The binder covers a patch of helices and loops on glyceraldehyde 3-phosphate phosphatase from Methanopyrus kandleri, where nonpolar side chains lie among acidic and basic ones.

Target sequence: MIKAVLFDVDDTLYPSSKLAEEARRNAIRAMIEAGLETDLSEEELYRELQEVVKEYGSNHPRHFDLLLRRIGADPEPKLVAAAVVAYHDTKFAYLKPYPDVIPTLMQLREMGFKLGAVTSGLAVKQWEKLIRLGIHHFFHEVVISEEIGVEKPNPKIFIEAARRLGVKPEEAVYVGDRLDKDIRGANRAGMVTVRIRRGKYQDMEPRNDDDVPDFEIDRPRELLDVVRELAKD

Starting minibinder, 81 residues: MSLEERLFEFLLEVLEELLEEIKEAGAEEAEDIAERIQDVYKMFKEAEGPEERDEAGERMIAINAEAVRIRNRKKREAAAQ

Co-folded model of the target and the binder:
């Protein structure tokens, strides 16, 4: 009998990949409006920024300085500041869950499920994200990789989430978008797995048996059908 | 109690219940699962450092995942009869 539902956050509850793209494009536009002179189009600048992110990683603090140097421009403080402001304003103004997330979380709570979130990254940043999304209070437990020293797909983070919720792993449904992180880890933990086909990894294919989800959905609301199906037994 | 100790104790309780389920279902694997639980329990108790405890924990997690698969197979077989 299912007693708990656990969620990944990025690209599962909100479009994190699309938001990052929009933020980067707005940063480029802001640099141009602040006086960046270049022969490159906005699209070409975006492609160059993507190469910077690929080369230095998405968490590097100076992407815009590196972009400017890469295209032969001086990383003038005014240009870099314009990019940073636009990037952050985009991220914080438009950080919203998919439209049906909150109704789905409310319905799952009304059905009596315990809810949890399992996230990777720095604890303060993950809590800030959940608070800005307006969903933090739906979760009975939030497990963050920094706080326990273990990351997905290690099954320990999934088992710890089940333990904190007071359920057996087999009594939990795990919902995530990455087959190689969310589904693999939750399967190894002995959970029922639901893959959501959203975001960057929506076309990903299983590479082994542990990557095969028990269910696939396209929208968060469809999770209600899954939990009702599991209850028929 | 450390993370490893908490997870080990938790999984041991879960697995003992699951072992009884697969025994009652007549699964051929039940004896092997029981022996492996005992081996890992001994490994954990006799561990002299965090590396050995972590190895015991990883093995217990693997046993749990396999036992769930066996229980689910037996449930499908029973439903087909």
């Amino acid at each position: 009998m299912i007693k708990a539902v656990l969620f990944d956050v990025d690209d599962t509850l909100y479009p994190s990949s699309k938001l990052a793209e929009e933020a980067r494009r707005n940063a480029i536009r802001a640099m141009i409006e602040a006086g960046l002179e270049t022969d490159l189009s906005e699209e070409e600048l975006y492609r160059e920024l993507q190469e910077v992110v690929k080369e230095y990683g998405s968490n590097h603090p100076r992407h815009f300085d590196l972009l400017l140097r890469r295209i032969g421009a001086d990383p003038e403080p005014k240009l870099v500041a314009a990019a940073v402001v636009a990037y952050h304003d985009t991220k914080f103004a438009y950080l919203k869950p998919y439209p049906d997330v909150i109704p789905t979380l409310m319905q799952l709570r009304e059905m009596g499920f315990k809810l949890g979130a399992v996230t990777s990254g720095l604890a303060v940043k993950q809590w800030e994200k959940l608070i800005r999304l307006g969903i933090h209070h739906f979760f009975h437990e939030v497990v963050i990789s920094e706080e326990i020293g273990v990351e997905k797909p290690n099954p320990k983070i999934f088992i710890e989430a089940a333990r904190r919720l007071g359920v057996k792993p087999e009594e939990a449904v795990y919902v995530g978008d990455r087959l190689d992180k969310d589904i693999r880890g939750a399967n190894r933990a002995g959970m029922v797995t639901v893959r959501i086909r959203r975001g960057k990894y929506q076309d990903m294919e299983p590479r082994n048996d542990d990557d095969v989800p028990d269910f696939e959905i396209d929208r968060p609301r469809e999770l209600l059908d899954v939990v009702r199906e599991l209850a028929k037994d | 109690m450390s993370l490893e100790e908490r997870l080990f104790e938790f999984l041991l309780e879960v697995l003992e219940e699951l072992l009884e389920e697969i025994k009652e279902a007549g699964a051929e694997e039940a004896e092997d699962i029981a022996e492996r639980i005992q081996d890992v329990y001994k490994m954990f108790k006799e561990a002299e450092g965090p590396e050995e405890r972590d190895e015991a924990g990883e093995r217990m997690i693997a046993i749990n995942a396999e036992a769930v698969r066996i229980r689910n197979r037996k449930k499908r077989e029973a439903a087909a009869q």

All structures and binding changes here are computed, not measured. Each variant is made from the reference, the best design so far, and its replacements carry forward only if it improves on that design. Replacements always belong to the binder.

## Variant 1: V68I

V68 sits in helix 3 of the starting binder, whose placement is too uncertain to assign contacts. The predicted verdict on V68I is an improved binder, which becomes the reference. I68 rests against target E170 and G190, so the extra carbon may help seat the helix.

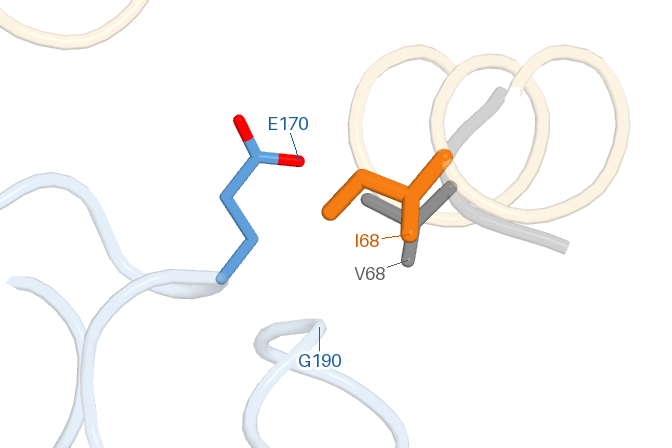
V68I, with the old side chain in gray, the new in orange, and target E170 and G190 in blue. Throughout, dashed lines are the polar contacts of just the one model drawn; the text follows the consensus of the predictions, so the two can differ.

## Variant 2: F10R

F10, in binder helix 1, lies against target I159, R163 and P169. Predicted binding with F10R worsens sharply. The binder loses its defined placement, probably because arginine removes aromatic packing and brings positive charge near target R163.

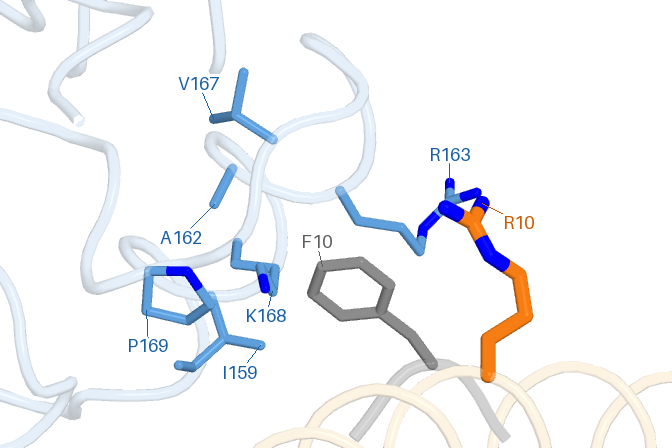
F10R overlaid on the reference pose, with target I159, A162, R163, V167, K168 and P169.

## Variant 3: I68N

Binder I68 touches target E170 and G190. Introduced into the reference, I68N is expected to roughly preserve binding, so isoleucine stays. Asparagine keeps only the E170 contact, suggesting that a similarly sized polar residue can suffice.

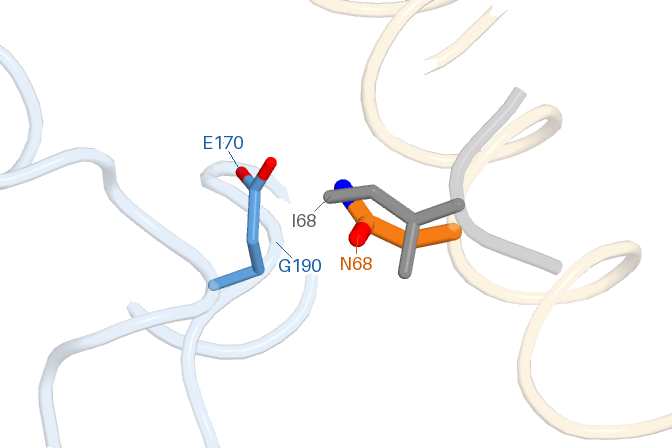
I68N beside target E170 and G190.

## Variant 4: D54W

D54, in binder helix 3, forms a salt bridge and a backbone hydrogen bond with target K156. The computed binding verdict for D54W is much worse. No reliable pose emerges; the lost charge and the bulky ring could both be responsible.

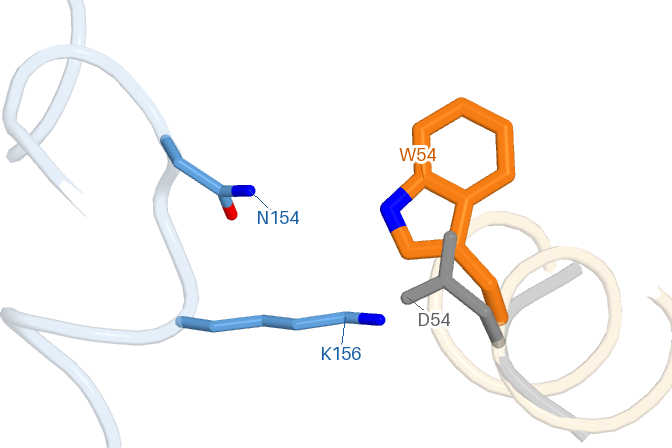
D54W overlaid on the reference pose, with target N154 and K156.

## Variant 5: I68H

I68H puts a ring where isoleucine meets target E170 and G190. This variant is predicted to be an impaired binder. Its placement is uncertain, and since asparagine is tolerated, shape is a likelier problem than polarity.

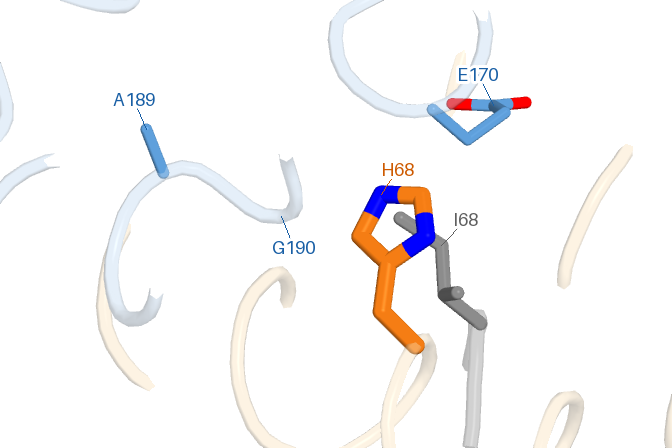
I68H beside target E170, A189 and G190.

## Variant 6: L3K/F10Y/E17D

In binder helix 1, L3 touches target E160, F10 covers target I159, R163 and P169, and E17 pairs with target K168. Modelled binding with L3K/F10Y/E17D worsens greatly. The pose becomes unreliable, perhaps through altered packing and a shorter acid, but no replacement can be singled out.

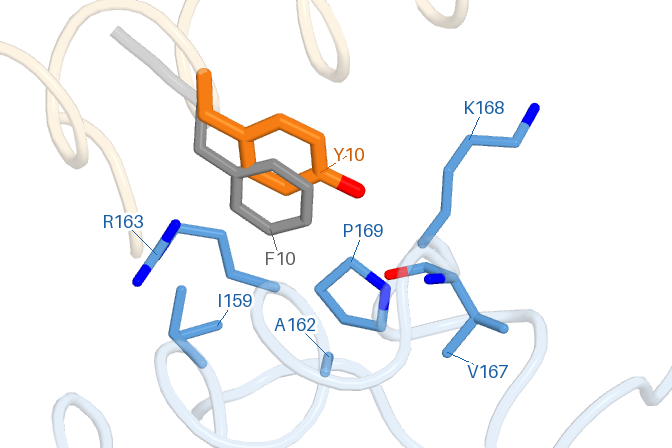
F10Y overlaid on the reference pose, with target I159, A162, R163, V167, K168 and P169.

## Variant 7: E58Q

E58, in binder helix 3, only grazes target K156. Built into the reference, E58Q loosens predicted binding. The binder has no clear placement, suggesting that the acid attracts K156 even without close contact.

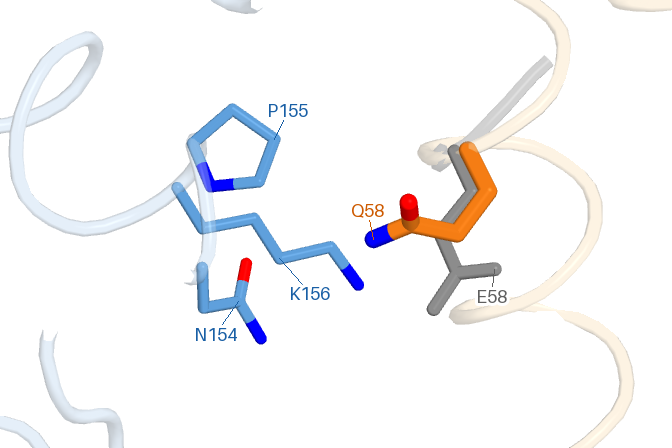
E58Q overlaid on the reference pose, with target N154, P155 and K156.

## Variant 8: N72R

N72, in binder helix 3, makes no consistent contact with the target. The predicted verdict for N72R is greatly improved binding, and it joins the reference. The longer arginine brushes target G190 and V192, although such light contacts hardly explain so large a gain.

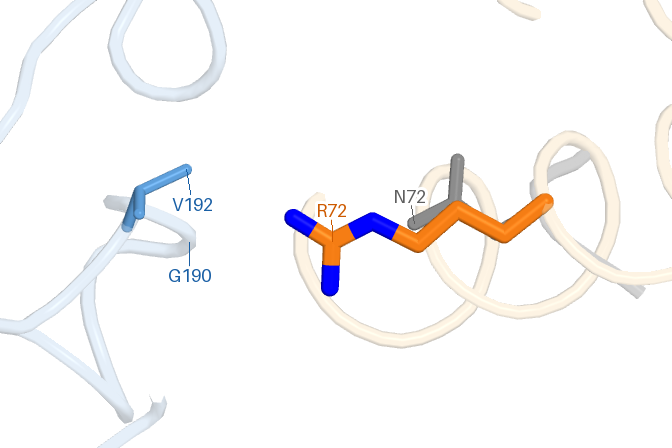
N72R beside target G190 and V192.

## Variant 9: L11F

L11, in binder helix 1, leans on target I159. The L11F variant is computed to be a severely impaired binder. It finds no dependable pose, possibly because the ring crowds a space that fits leucine.

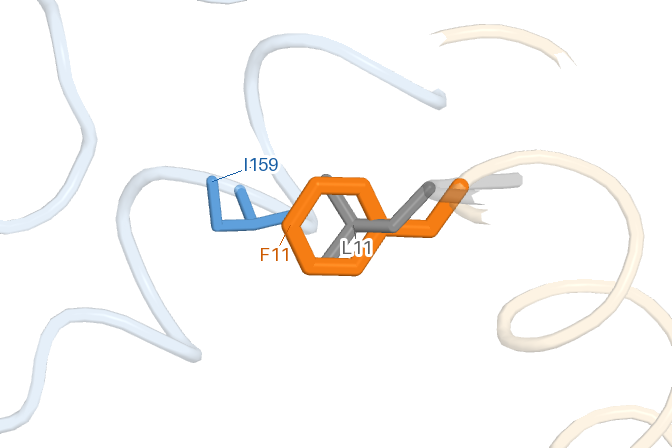
L11F overlaid on the reference pose, with target I159.

## Variant 10: R6H

R6, in binder helix 1, forms a salt bridge with target E160 but also lies against the like-charged target R163. Predicted binding with R6H holds, and the reference stays. Histidine still touches R163, and losing both an attraction and a repulsion may roughly cancel out.

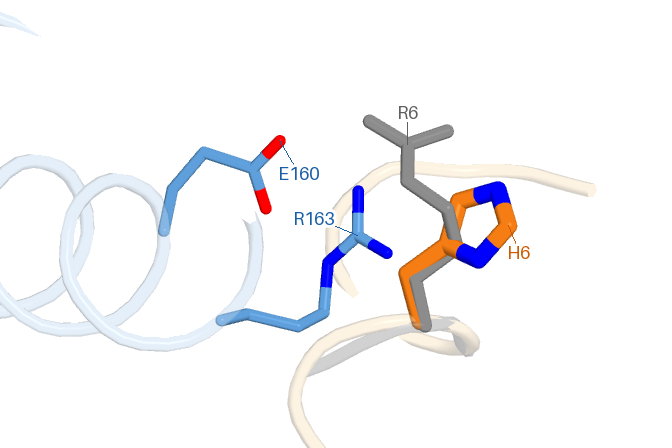
R6H beside target E160 and R163.

## Variant 11: F10Y/E21Q/R72S

Binder F10 covers target I159, R163 and P169, E21 sits near the like-charged target E170, and R72 skims target G190 and V192. Together, F10Y/E21Q/R72S is expected to loosen binding greatly. Y10 keeps the packing and adds a hydrogen bond to the target V167 backbone, while Q21 and S72 make no lasting contacts. Losing R72 is a plausible cause given its earlier benefit, though the other replacements may contribute.

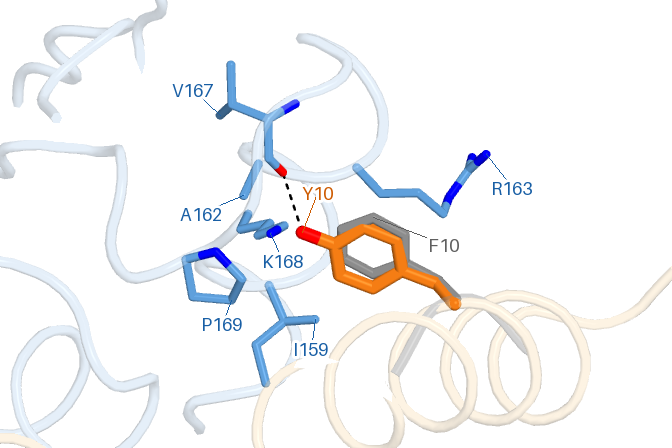
F10Y among target I159, A162, R163, V167, K168 and P169.

## Variant 12: I61M

I61, in binder helix 3, nestles against target P155, K156 and I159. The modelled binding verdict for I61M is far worse. The pose is no longer well defined, suggesting that flexible methionine cannot reproduce the compact, branched fit of isoleucine.

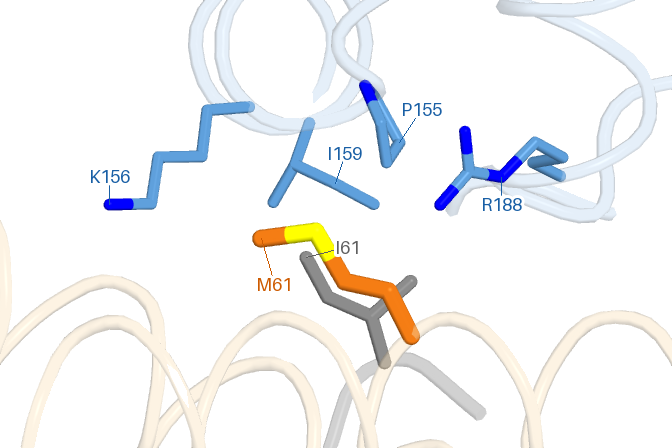
I61M beside target P155, K156, I159 and R188.

## Variant 13: D54E

D54E lengthens the binder acid that pairs with target K156. The prediction is an improved binder, which becomes the reference. The salt bridge persists, binder L3 gains contact with target V150, and binder N64 forms a hydrogen bond to the target A189 backbone. Unlike tryptophan, glutamate keeps the charge, and its reach may let the binder settle more favorably.

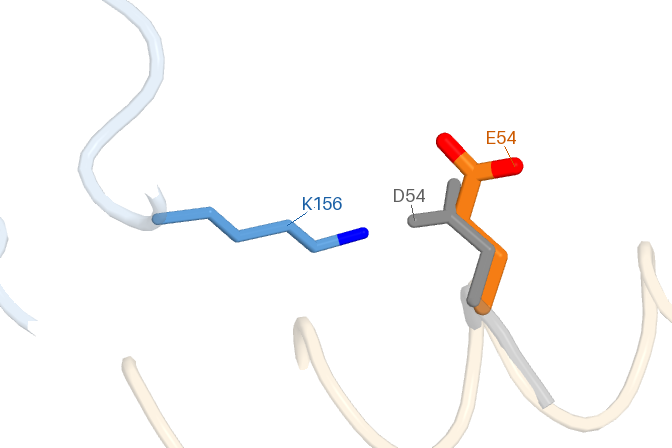
D54E beside target K156.

## Variant 14: L18R

L18, in binder helix 1, makes only glancing contact with target E170. Computed binding with L18R worsens. Arginine forms a salt bridge with E170, and binder E21 no longer sits near that acid, but binder V14 loses contact with target P169. The lost packing may outweigh the better charge pairing.

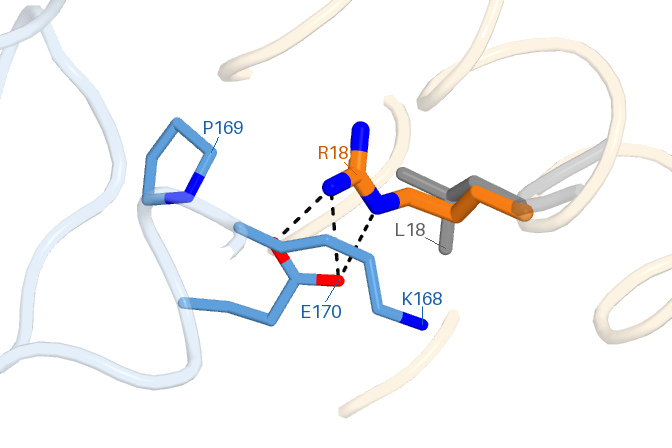
L18R beside target K168, P169 and E170.

## Variant 15: R6E/L7I/E21R

In binder helix 1, R6 pairs with target E160 beside target R163, L7 touches target K156, I159 and E160, and E21 lies near target E170. Added to the reference, R6E/L7I/E21R tightens predicted binding, and all three replacements carry forward.

E6 forms a salt bridge with R163, I7 retains the K156 and I159 contacts, and R21 has no regular partner. Binder L3 loses contact with target V150. Relieving two like-charge pairings probably helps, but the individual contributions are unresolved.

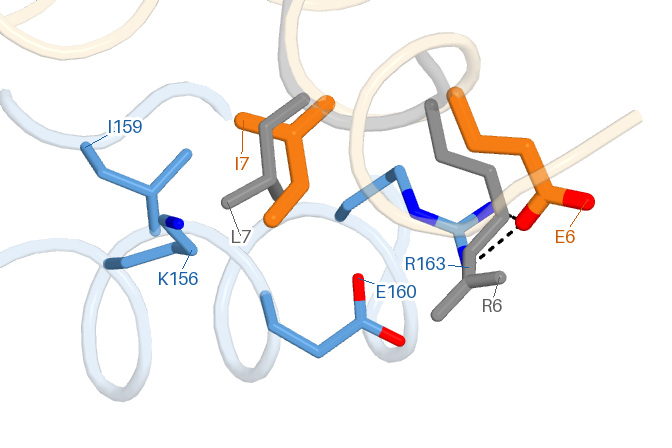
L7I and R6E beside target K156, I159, E160 and R163.

## Variant 16: F10H

Binder F10 now contacts target I159, A162, R163 and P169. The expected verdict for F10H is much weaker binding. Histidine keeps only R163 of these, while gaining a hydrogen bond to the target V167 backbone, and binder E58 gains a salt bridge with target K156. These polar gains apparently cannot replace the nonpolar packing.

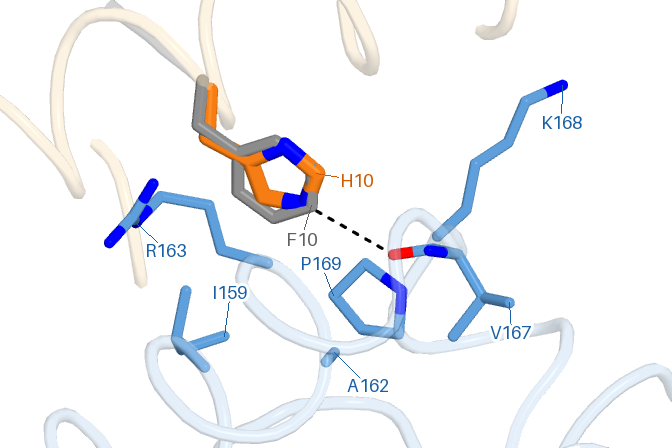
F10H among target I159, A162, R163, V167, K168 and P169.

## Variant 17: F10Y/A65N/R72N

Binder F10 occupies the same patch, while in helix 3, A65 lightly touches target N187, R188 and G190, and R72 hydrogen-bonds to the G190 backbone. F10Y/A65N/R72N is predicted to give a greatly impaired binder. No trustworthy pose remains. The added hydroxyl, crowding at position 65 and the lost arginine are all possible causes.

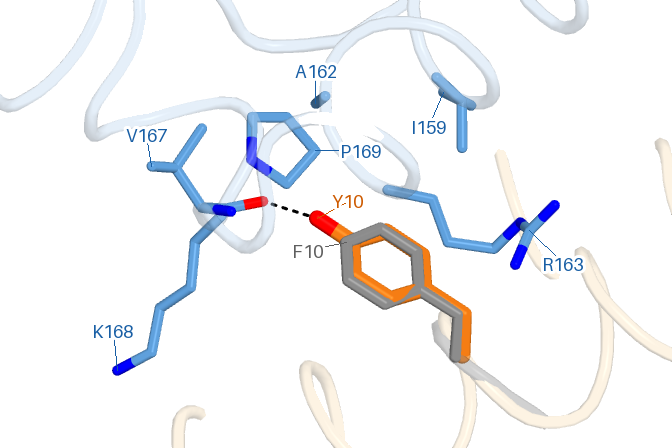
F10Y with target I159, A162, R163, V167, K168 and P169.

## Variant 18: N64F

N64, in binder helix 3, hydrogen-bonds to the target A189 backbone. Predicted binding with N64F worsens sharply. The ring lies against target P169 and A189, and binder R72 gains a hydrogen bond to the target M191 backbone and a salt bridge with target D214. However, the A189 bond disappears and binder E4 loses its packing against target K156, suggesting an unfavorable shift of the binder.

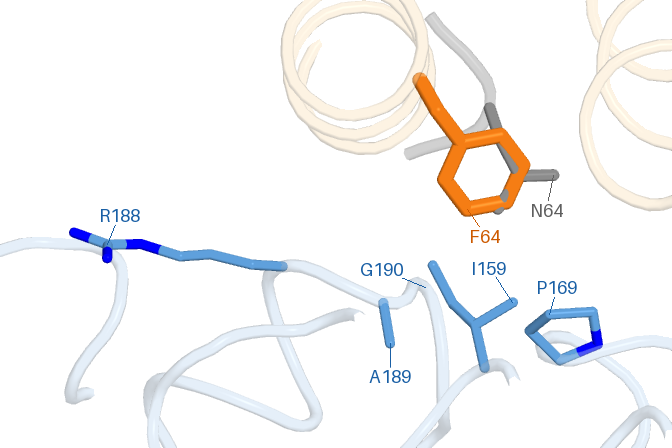
N64F among target I159, P169, R188, A189 and G190.

## The resulting design

The best design is variant 15, which carries R6E/L7I/E21R/D54E/V68I/N72R. Its predicted binding is far better than that of the start, and its interface is confidently modelled.

Final sequence: MSLEEEIFEFLLEVLEELLERIKEAGAEEAEDIAERIQDVYKMFKEAEGPEEREEAGERMIAINAEAIRIRRRKKREAAAQ

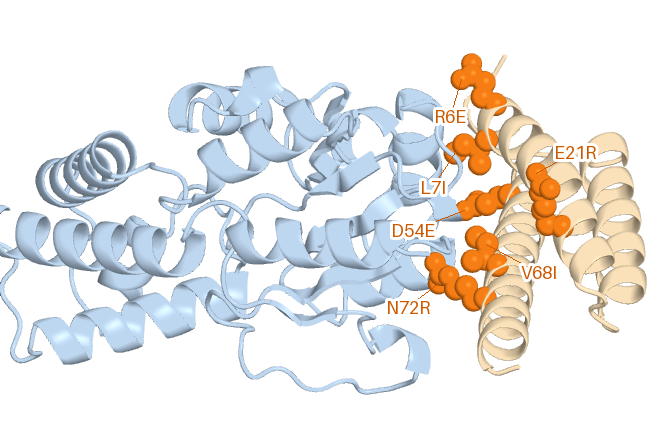
The final complex, with the target in pale blue, the binder in pale orange and the side chains that differ from the start as orange spheres.

## What this target wants

The predictions favor a closely fitted nonpolar center, with binder I7, F10, L11, V14 and I61 covering the surface around target I159 and P169. Phenylalanine is preferred at position 10, leucine at 11 and isoleucine at 61, while 68 accepts isoleucine or asparagine.

Around that center, they favor complementary charges: binder E4, E6, E17 and R71 pair with target K156, R163, K168 and E170, respectively. Glutamate is also preferred at binder positions 54 and 58, although neither makes a steady contact in the final model. Binder N64 and R72 supply hydrogen bonds to the target backbone at A189 and G190.

The predictions argue against arginine or histidine at 10, arginine at 18, glutamine at 58, methionine at 61, and the rings tried at 11, 54, 64 and 68. Tyrosine at 10 appears only in losing combinations, so its own effect is unknown. A new salt bridge or hydrogen bond seems a poor trade when it costs central packing.